# Shaping an antibody against a DUF1653 protein

The target is a bacterial DUF1653 domain-containing protein: MTEPTPAPATPPAPPEPGIYRHFKGALYEVVGTGRHSETEEPLVFYRKLYDDYSFWVRPLADFVAHVTRGEHDGPRFTRLH

The starting binder is an antibody Fv: VH: QVQLVQSGAEVKKPGSSVKVSCKASGGIFRYLQLSWVRQAPGQGLEWMGWIHPFARLENYAQKFQGRVIITADESSNTAYMELNSLKSEDTAVYYCAKQGGLSTSKSSTPGPENLDIWGQGTMVTVSS VL: DIVLTQTPLSLPVSLGDQASISCRSSQSVVYSDGDNALHWYLQKPGQSPKLLIYKASNRASGVPDRFSGSGSGTDFTLKISRVEAEDLGVYFCSQDVGFTSITFGAGTKLELK

This is the structural model for those sequences.
């Protein structure tokens, strides 16, 4: 009997809108998610809560990624509320 | 262009509380991250905590955790610092200060912020 | 917590002297982008502190070019090329790496001999 094929990986859930902390400490507001109009790549729309409060976009997979950097070993962004 | 104007001097008895106000103008209040810093007579600067009204977050120095409450009222563009259970060593000038300042031109990542605008200070005297 | 150690604590000068103030941190105060999270303030007698230098070496608006900051990582220096009377007061370094808290040095009092 052959070993069953592993189920396909569940795609990462879109991050809930809210206030997030980047692992380096800075605060952001996730406004929502969408898709690039030409490539359909899922994207996270978020805003800096410091400096100029500018709007930024990042691929969803990158936003929700796990990061190992220095003593940090955990999510790139953590939802605070 | 942001300006921070604080409430007037206060004389308090030990065991009481004080609530110092910091009214902001010249900016969008809910976007300001505001710190409170105190200075005892002849002493250095001691950070107490900050509030970010838009993010609805506060953070306190461990020394003051449990005794200090920092709040913001967006309708009046005013932040408050309340210090409870006052002791004589709480005699100090209390400052509010805006965390801010632009990254120097070449930073591609968000940087932490300095305290670029300070209020005039509020003298709080705690004596019997 | 990160401890900032300033030396000297008192710096007597004559007007026109060069002055140099050191701030050493107990651990690196470098932001993730490579900038130094180390800032300098001047508090003149009877006034609120004012920002002089941010991110180790950048002069705040209106600060004369006789003020300069240098250093990186853990060792930082503020220099005044020619001290003027308006420069007298207490100089504080501070750090805010990581956005969670702020630490100040104990201060260096620049005063006339």
């Amino acid at each position: 009997m052959t070993e069953p094929t592993p189920a396909p990986a569940t795609p990462p859930a879109p991050p809930e809108p809210g206030i997030y902390r980047h692992f380096k400490g800075a605060l952001y507001e996730v406004v929502g998610t969408g898709r690039h109009s030409e490539t359909e790549e899922p994207l996270v729309f978020y805003r800096k809560l410091y400096d100029d409060y500018s709007f930024w976009v990042r691929p969803l997979a990158d936003f929700v990624a796990h990061v190992t950097r220095g003593e940090h070993d955990g999510p790139r962004f953590t939802r605070l509320h | 262009q942001v300006q921070l104007v604080q409430s007037g001097a206060e004389v308090k008895k030990p065991g009481s509380s004080v609530k110092v106000s910091c009214k902001a103008s010249g900016g969008i209040f809910r976007y300001l991250q505001l710190s409170w810093v105190r200075q005892a007579p002849g002493q250095g600067l001691e950070w107490m905590g900050w509030i970010h009204p838009f993010a609805r977050l506060e953070n306190y120095a461990q020394k003051f955790q449990g005794r200090v409450i920092i709040t913001a009222d967006e309708s009046s563009n005013t932040a408050y610092m309340e210090l409870n259970s006052l002791k004589s060593e709480d005699t100090a000038v209390y400052y509010c200060a805006k965390q801010g300042g632009l990254s120097t031109s070449k930073s591609s990542t968000p940087g932490p912020e300095n305290l670029d605008i300070w209020g005039q200070g509020t003298m709080v005297t705690v004596s019997s | 917590d990160i401890v900032l150690t300033q030396t000297p604590l008192s710096l007597p000068v004559s007007l026109g002297d060069q002055a140099s103030i050191s701030c050493r941190s107990s651990q690196s105060v470098v932001y993730s982008d490579g900038d130094n999270a180390l800032h300098w303030y001047l508090q003149k007698p009877g006034q609120s502190p004012k920002l002089l230098i941010y991110k180790a070496s950048n002069r705040a608006s209106g600060v004369p070019d006789r003020f300069s900051g240098s250093g990186s990582g853990t060792d930082f220096t503020l220099k005044i090329s020619r001290v003027e009377a308006e420069d007298l007061g207490v100089y504080f370094c501070s750090q805010d790496v990581g956005f969670t808290s702020i630490t100040f040095g104990a201060g260096t009092k620049l005063e006339l001999k």

Binder residues carry H: or L: for the heavy or light chain, and target residues have no prefix. Numbering runs sequentially along each chain and follows no antibody scheme.

The site combines strand residues, including Leu27, Glu29 and Arg47, with loops around Lys24 and from Leu49 to Tyr53. At the start, CDR-H2 lies against Leu27, Glu29, Leu49 and the target's C-terminus, while CDR-H1 meets Arg47 and Tyr53. CDR-H3 and the light chain touch the stretch from Lys24 to Ala26.

These structures and effects are computational: a prediction, not an assay, decides each outcome. We compare each mutant with the template, the best design so far, and carry its substitutions forward only if it does better.

## H:H52F + H:F54D

Does H:H52F + H:F54D make the antibody bind better? No, it is predicted to bind worse.

In the template, H:His52 rests on Leu27 and hydrogen-bonds to Tyr53 and the Leu49 backbone, while H:Phe54 lies against Glu29 and Leu49. The mutant cannot be placed reliably, so we must reason from chemistry. Phenylalanine cannot make histidine's hydrogen bonds, and aspartate would bring a negative charge near Glu29. Either could be responsible.

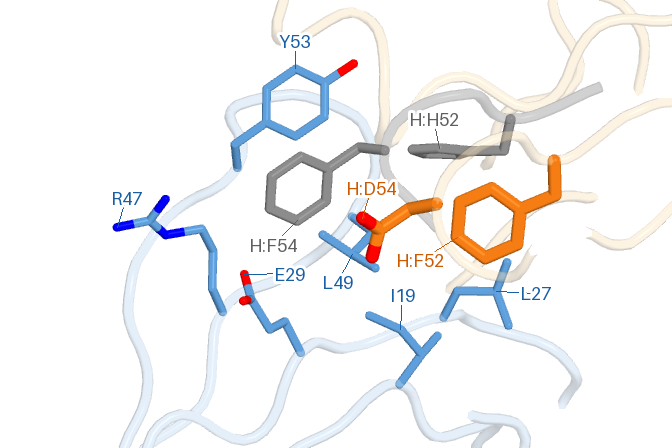
H:H52F + H:F54D near Leu27, Glu29, Leu49 and Tyr53, with old side chains gray, new ones orange and target residues blue. Only one of the repeated predictions is pictured each time, with dashes for its possible hydrogen bonds; the text counts only contacts that most of the models share.

## H:G111A + L:S32N

What's the verdict on H:G111A + L:S32N? Neutral: predicted binding is essentially unchanged.

Neither glycine nor alanine at H:111 holds a contact with the target. In CDR-L1, L:Ser32 sits against Lys24, whereas asparagine only grazes it and Phe23. A backbone hydrogen bond appears between H:Ser108 and Tyr28, with no net benefit.

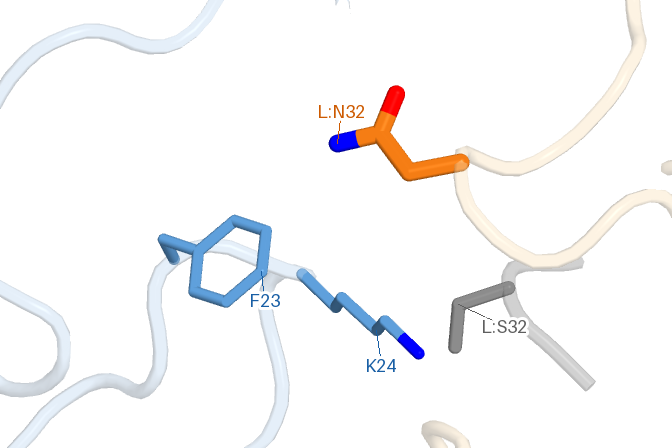
L:S32N beside Phe23 and Lys24.

## H:S108D

Does H:S108D undermine what the template already does well? No, it keeps pace in the prediction.

This CDR-H3 serine has no stable partner. Aspartate forms a salt bridge with Arg58, and H:Phe54 picks up Ile19. The charges are complementary, but an attractive new contact need not improve the whole interface, and the template stays.

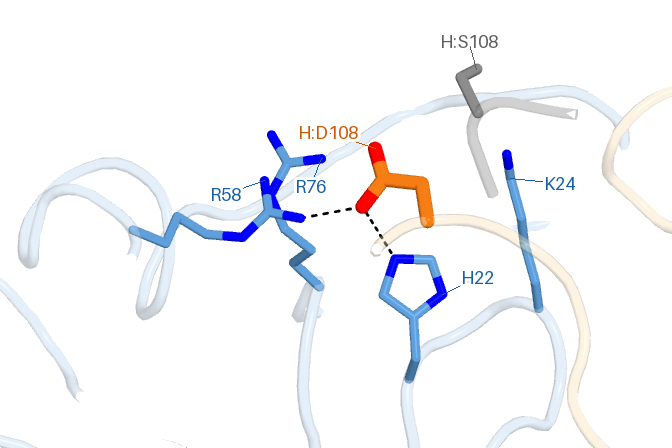
H:S108D with His22, Lys24, Arg58 and Arg76, the old binder overlaid on the new pose.

## H:P110M + L:G98H

Is binding lower or higher after H:P110M + L:G98H? Neither; it is computed to be about the same.

H:Pro110 in CDR-H3 rests on Ala26, while the more flexible methionine merely brushes Tyr28. Position L:98 in CDR-L3 engages nothing steadily before or after. The proline's contact appears dispensable in this template.

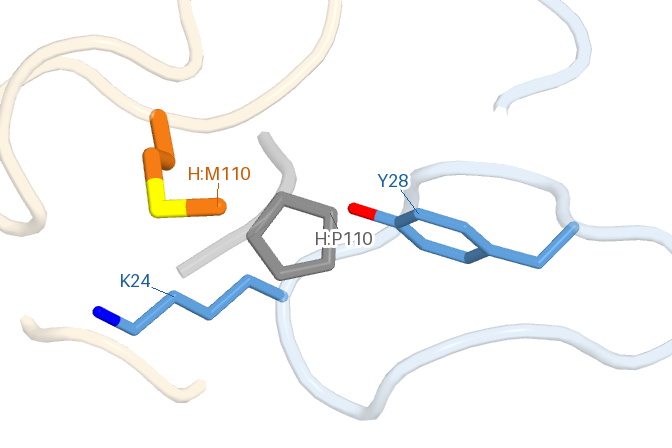
H:P110M near Lys24 and Tyr28, the old binder overlaid on the new pose.

## H:P110W

Does the H:P110W mutant outperform the template at binding? No, they are predicted to perform alike.

Tryptophan exchanges Ala26 for Lys24, whose long aliphatic stem can support a ring. Elsewhere, H:Pro112 meets Tyr50 and H:Phe54 meets Ile19. The added bulk seems to rearrange the packing without improving it.

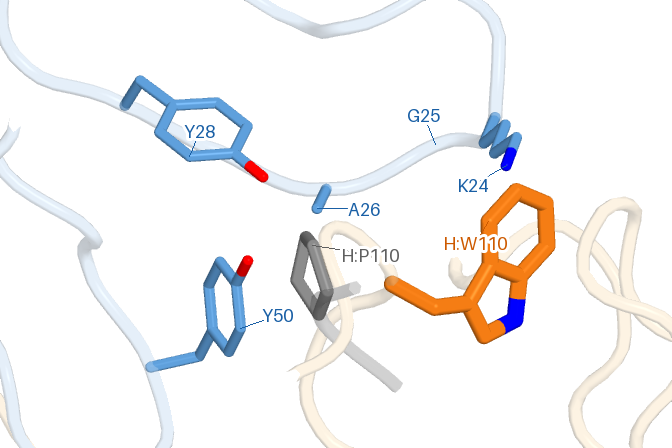
H:P110W among Lys24, Ala26, Tyr28 and Tyr50.

## H:S103L + H:P110F

Does H:S103L + H:P110F improve binding? No, modelled binding stays about the same.

H:Ser103 skims Asp51, and leucine finds no lasting partner. Phenylalanine at H:110 makes only glancing contact with Lys24, Ala26, Tyr28 and Tyr50. Hydrophobic side chains generally help when buried, and neither of these seems to find a pocket.

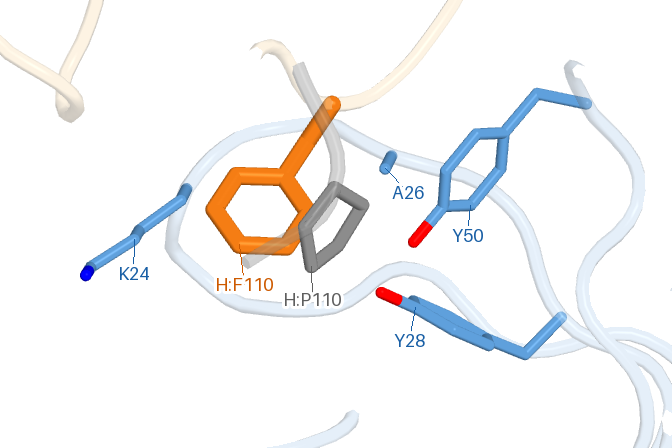
H:P110F among Lys24, Ala26, Tyr28 and Tyr50.

## H:S108D + L:S32D

What's the verdict on H:S108D + L:S32D? Favourable: predicted binding improves, and both substitutions enter the template.

Where serine was idle, H:Asp108 forms a salt bridge with Arg58, hydrogen-bonds to Tyr46, nestles against Tyr46 and Trp56, and makes backbone hydrogen bonds with Tyr28 and Tyr50. Its neighbour H:Ser107 gains a backbone hydrogen bond with Lys48. L:Asp32 keeps the packing against Lys24 and adds salt bridges to Lys24 and Arg69.

Recall that H:S108D alone is neutral, so adding L:S32D makes the difference. Anchoring the light chain may help CDR-H3 settle, although we have not seen L:S32D by itself.

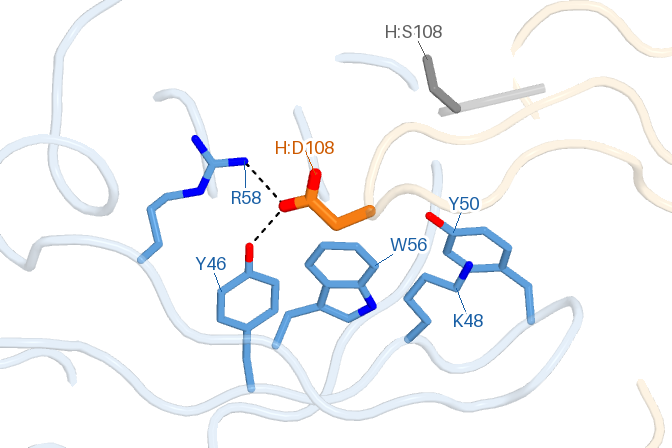
H:S108D with Tyr46, Lys48, Tyr50, Trp56 and Arg58, the old binder overlaid on the new pose.

## H:F54W

Does H:F54W undermine the template's strengths? Yes, it weakens predicted binding.

Tryptophan stays on Leu49 but replaces the packing against Glu29 with a hydrogen bond, and H:Leu57 gains contact with His81. These contacts do not readily explain the loss. Perhaps the double ring fits this spot less comfortably than a single ring.

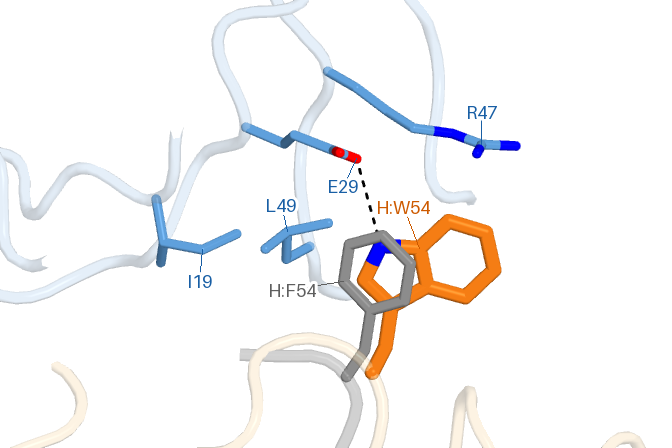
H:F54W beside Ile19, Glu29, Arg47 and Leu49.

## H:D108W + H:T109V

Is binding lower or higher after H:D108W + H:T109V? Lower, according to the prediction.

Tryptophan keeps none of the aspartate's contacts. Valine changes less, grazing Tyr50 where threonine grazed both Tyr28 and Tyr50. The bond between H:Ser107 and Lys48 also disappears, as does the bridge between L:Asp32 and Lys24. Losing the aspartate is the likelier cause, though the pair does not isolate it.

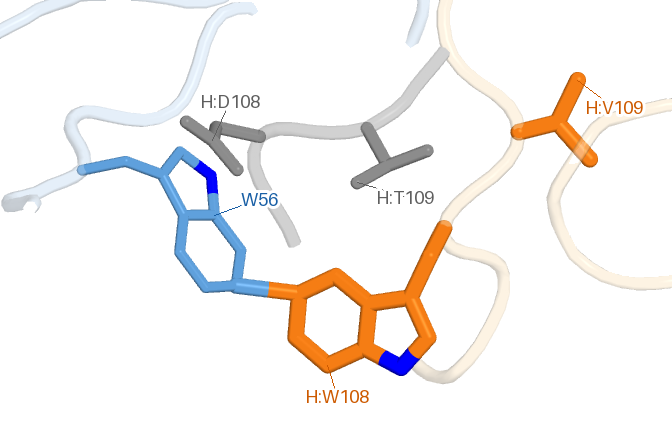
H:D108W + H:T109V near Trp56, the old binder overlaid on the new pose.

## H:A55T + H:S105G

Does H:A55T + H:S105G outperform the template? No, it is predicted to bind far worse.

In the template, H:Ala55 makes a backbone hydrogen bond with His81, and H:Ser105 lightly touches Asp51. No trustworthy pose emerges for the mutant. A branched threonine might crowd CDR-H2, or glycine might loosen CDR-H3; this pair cannot tell us which.

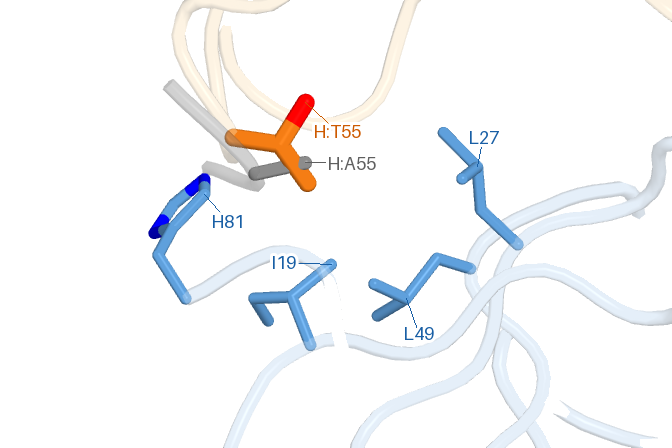
H:A55T near Ile19, Leu27, Leu49 and His81.

## H:S107I + H:T109P

Does H:S107I + H:T109P make the antibody bind better? No, predicted binding falls sharply.

These positions flank H:Asp108: the serine has its backbone bond with Lys48, and the threonine brushes Tyr28 and Tyr50. The mutant's placement is too uncertain to give contacts. Isoleucine adds bulk, and proline restricts the backbone and removes its amide hydrogen, so either might distort the loop that presents the aspartate.

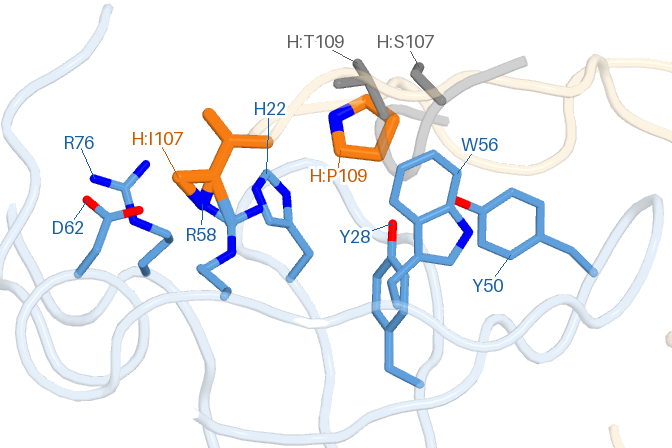
H:S107I + H:T109P near Tyr28, Tyr50, Trp56 and Arg58.

## H:Y31R

What's the verdict on H:Y31R? Favourable: computed binding improves, and the arginine joins the template.

Like tyrosine, this CDR-H1 arginine lies against Tyr53 and shares a backbone hydrogen bond with it. However, it loses the hydrogen bond to Arg47 and puts a positive charge near that residue, which would ordinarily cost something. H:Phe54 gains packing against Tyr53 and may compensate, but the contacts do not fully explain the gain.

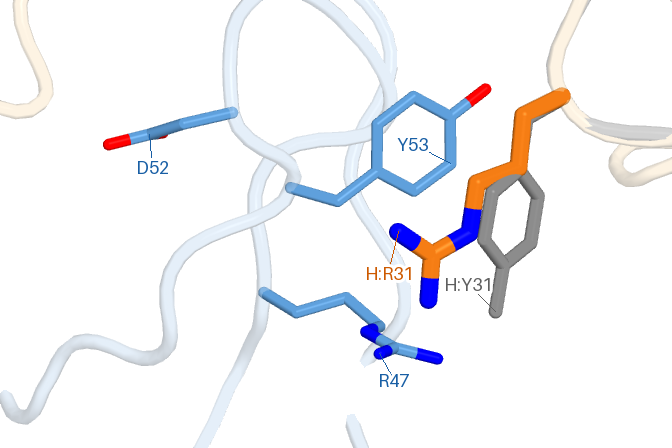
H:Y31R beside Arg47, Asp52 and Tyr53.

## H:F54Y + H:L102N

Does H:F54Y + H:L102N undermine what the template does well? No, it builds on it, with better predicted binding, and both substitutions are kept.

Tyrosine preserves the ring's packing against Glu29, Leu49 and Tyr53. It also hydrogen-bonds to Glu29 and Arg47, which phenylalanine could only lean on. Position H:102 has no steady contact as leucine or asparagine, and L:Asp32 loses its bridge to Arg69.

The tyrosine is the more plausible contributor, since it adds a polar tip without tryptophan's width. An indirect effect of H:Asn102 remains possible.

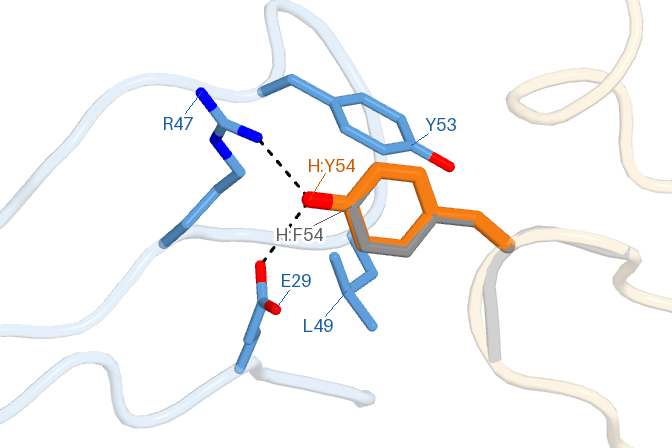
H:F54Y among Glu29, Arg47, Leu49 and Tyr53.

## H:D108S + H:E113S

Is binding lower or higher after H:D108S + H:E113S? It is predicted to be lower.

Neither serine holds on to the target. Removing H:Glu113 should relieve repulsion from nearby Asp51, but the whole H:Asp108 network is lost, which probably outweighs that relief. Once again the bridge from L:Asp32 to Lys24 goes too, suggesting that the two aspartates support one binding arrangement.

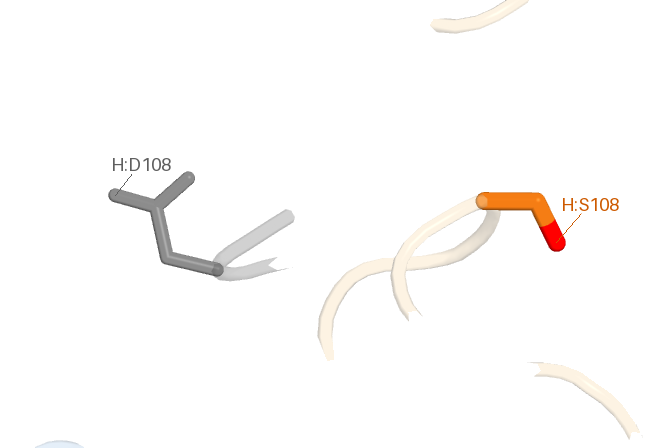
H:D108S, the old binder overlaid on the new pose, with no target residue near enough to draw.

## H:S105G

Does the H:S105G mutant outperform the template? No, their modelled binding is alike, and the serine stays.

In this template, H:Ser105 hydrogen-bonds to Lys48 and Asp51. Glycine only skims Asp52 and Trp56, but H:Ser103 now meets Asp51 and H:Glu113 no longer sits close to that like charge, perhaps offsetting the loss. This points to H:A55T as the problem in the earlier pair, although the template has since changed.

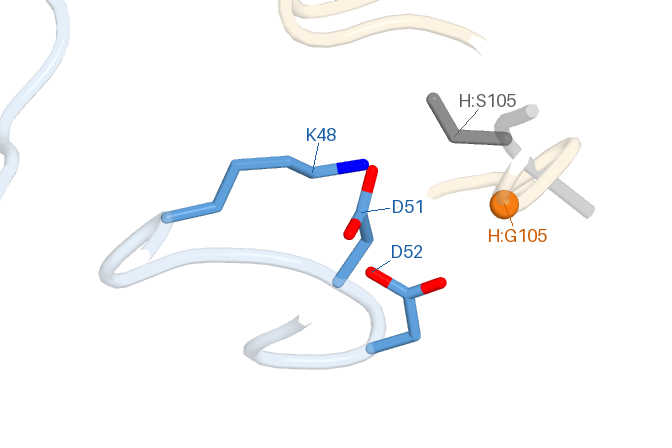
H:S105G near Lys48, Asp51 and Asp52.

## H:S103D + H:P110W

Does H:S103D + H:P110W strengthen binding? No, the mutant is predicted to bind worse.

Neither residue at H:103 has a stable partner. Tryptophan trades the proline's packing against Ala26 and Tyr50 for a backbone hydrogen bond with Tyr50. L:Phe99 loses Ala26, while H:Glu113 is no longer near Asp51. Since H:P110W alone is neutral in the starting design, either the present loop has less room for it or the new aspartate carries a cost.

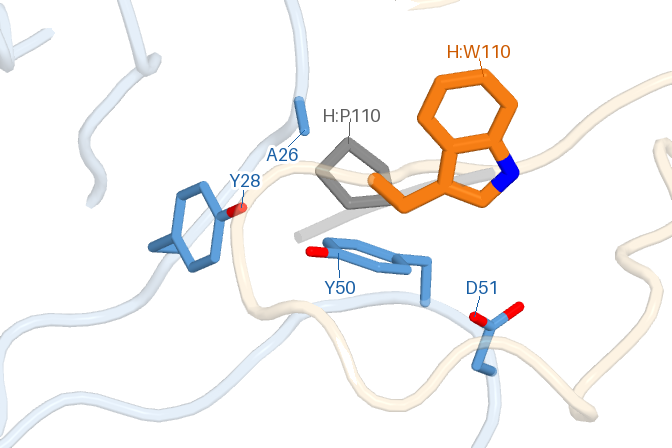
H:P110W among Ala26, Tyr28, Tyr50 and Asp51.

## What this target wants

The best design carries H:Y31R + H:F54Y + H:L102N + H:S108D + L:S32D. It is predicted to bind far better than the starting antibody, with moderate confidence in the modelled interface.

Its sequence is: VH: QVQLVQSGAEVKKPGSSVKVSCKASGGIFRRLQLSWVRQAPGQGLEWMGWIHPYARLENYAQKFQGRVIITADESSNTAYMELNSLKSEDTAVYYCAKQGGNSTSKSDTPGPENLDIWGQGTMVTVSS VL: DIVLTQTPLSLPVSLGDQASISCRSSQSVVYDDGDNALHWYLQKPGQSPKLLIYKASNRASGVPDRFSGSGSGTDFTLKISRVEAEDLGVYFCSQDVGFTSITFGAGTKLELK

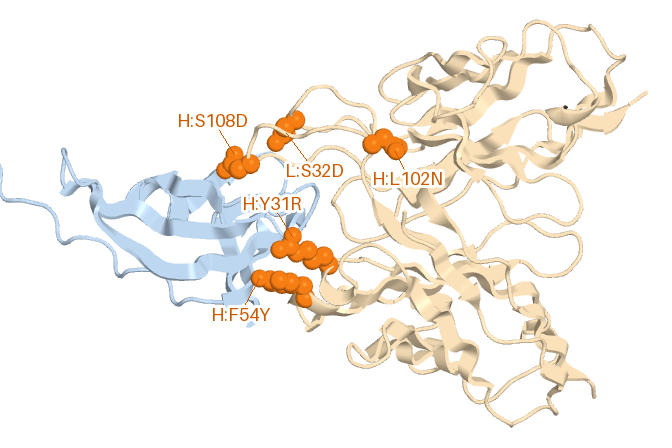
The final complex, with the target pale blue, the binder pale orange and side chains that differ from the start as orange spheres.

The predictions favour two aspartates together: H:Asp108 beside Arg58, Tyr46 and Trp56, and L:Asp32 beside Lys24. In CDR-H2 they favour a single aromatic ring at H:54, probably best as tyrosine, which can rest on Leu49 while bonding to Glu29 and Arg47. Around it, H:His52 supplies hydrogen bonds, the small H:Ala55 meets His81, and H:Leu57 covers Leu27 and Leu80. At H:31, arginine is preferred to tyrosine despite the nearby Arg47. H:Pro110 and L:Phe99 provide nonpolar cover for Ala26 and Tyr50, and larger residues at H:110 bring no gain.

The predictions argue against tryptophan at H:54. On the less direct evidence of paired substitutions, they also discourage replacing H:Asp108 or H:His52, putting an acid at H:54 or a branched residue at H:55, and flanking H:Asp108 with bulky or rigid residues.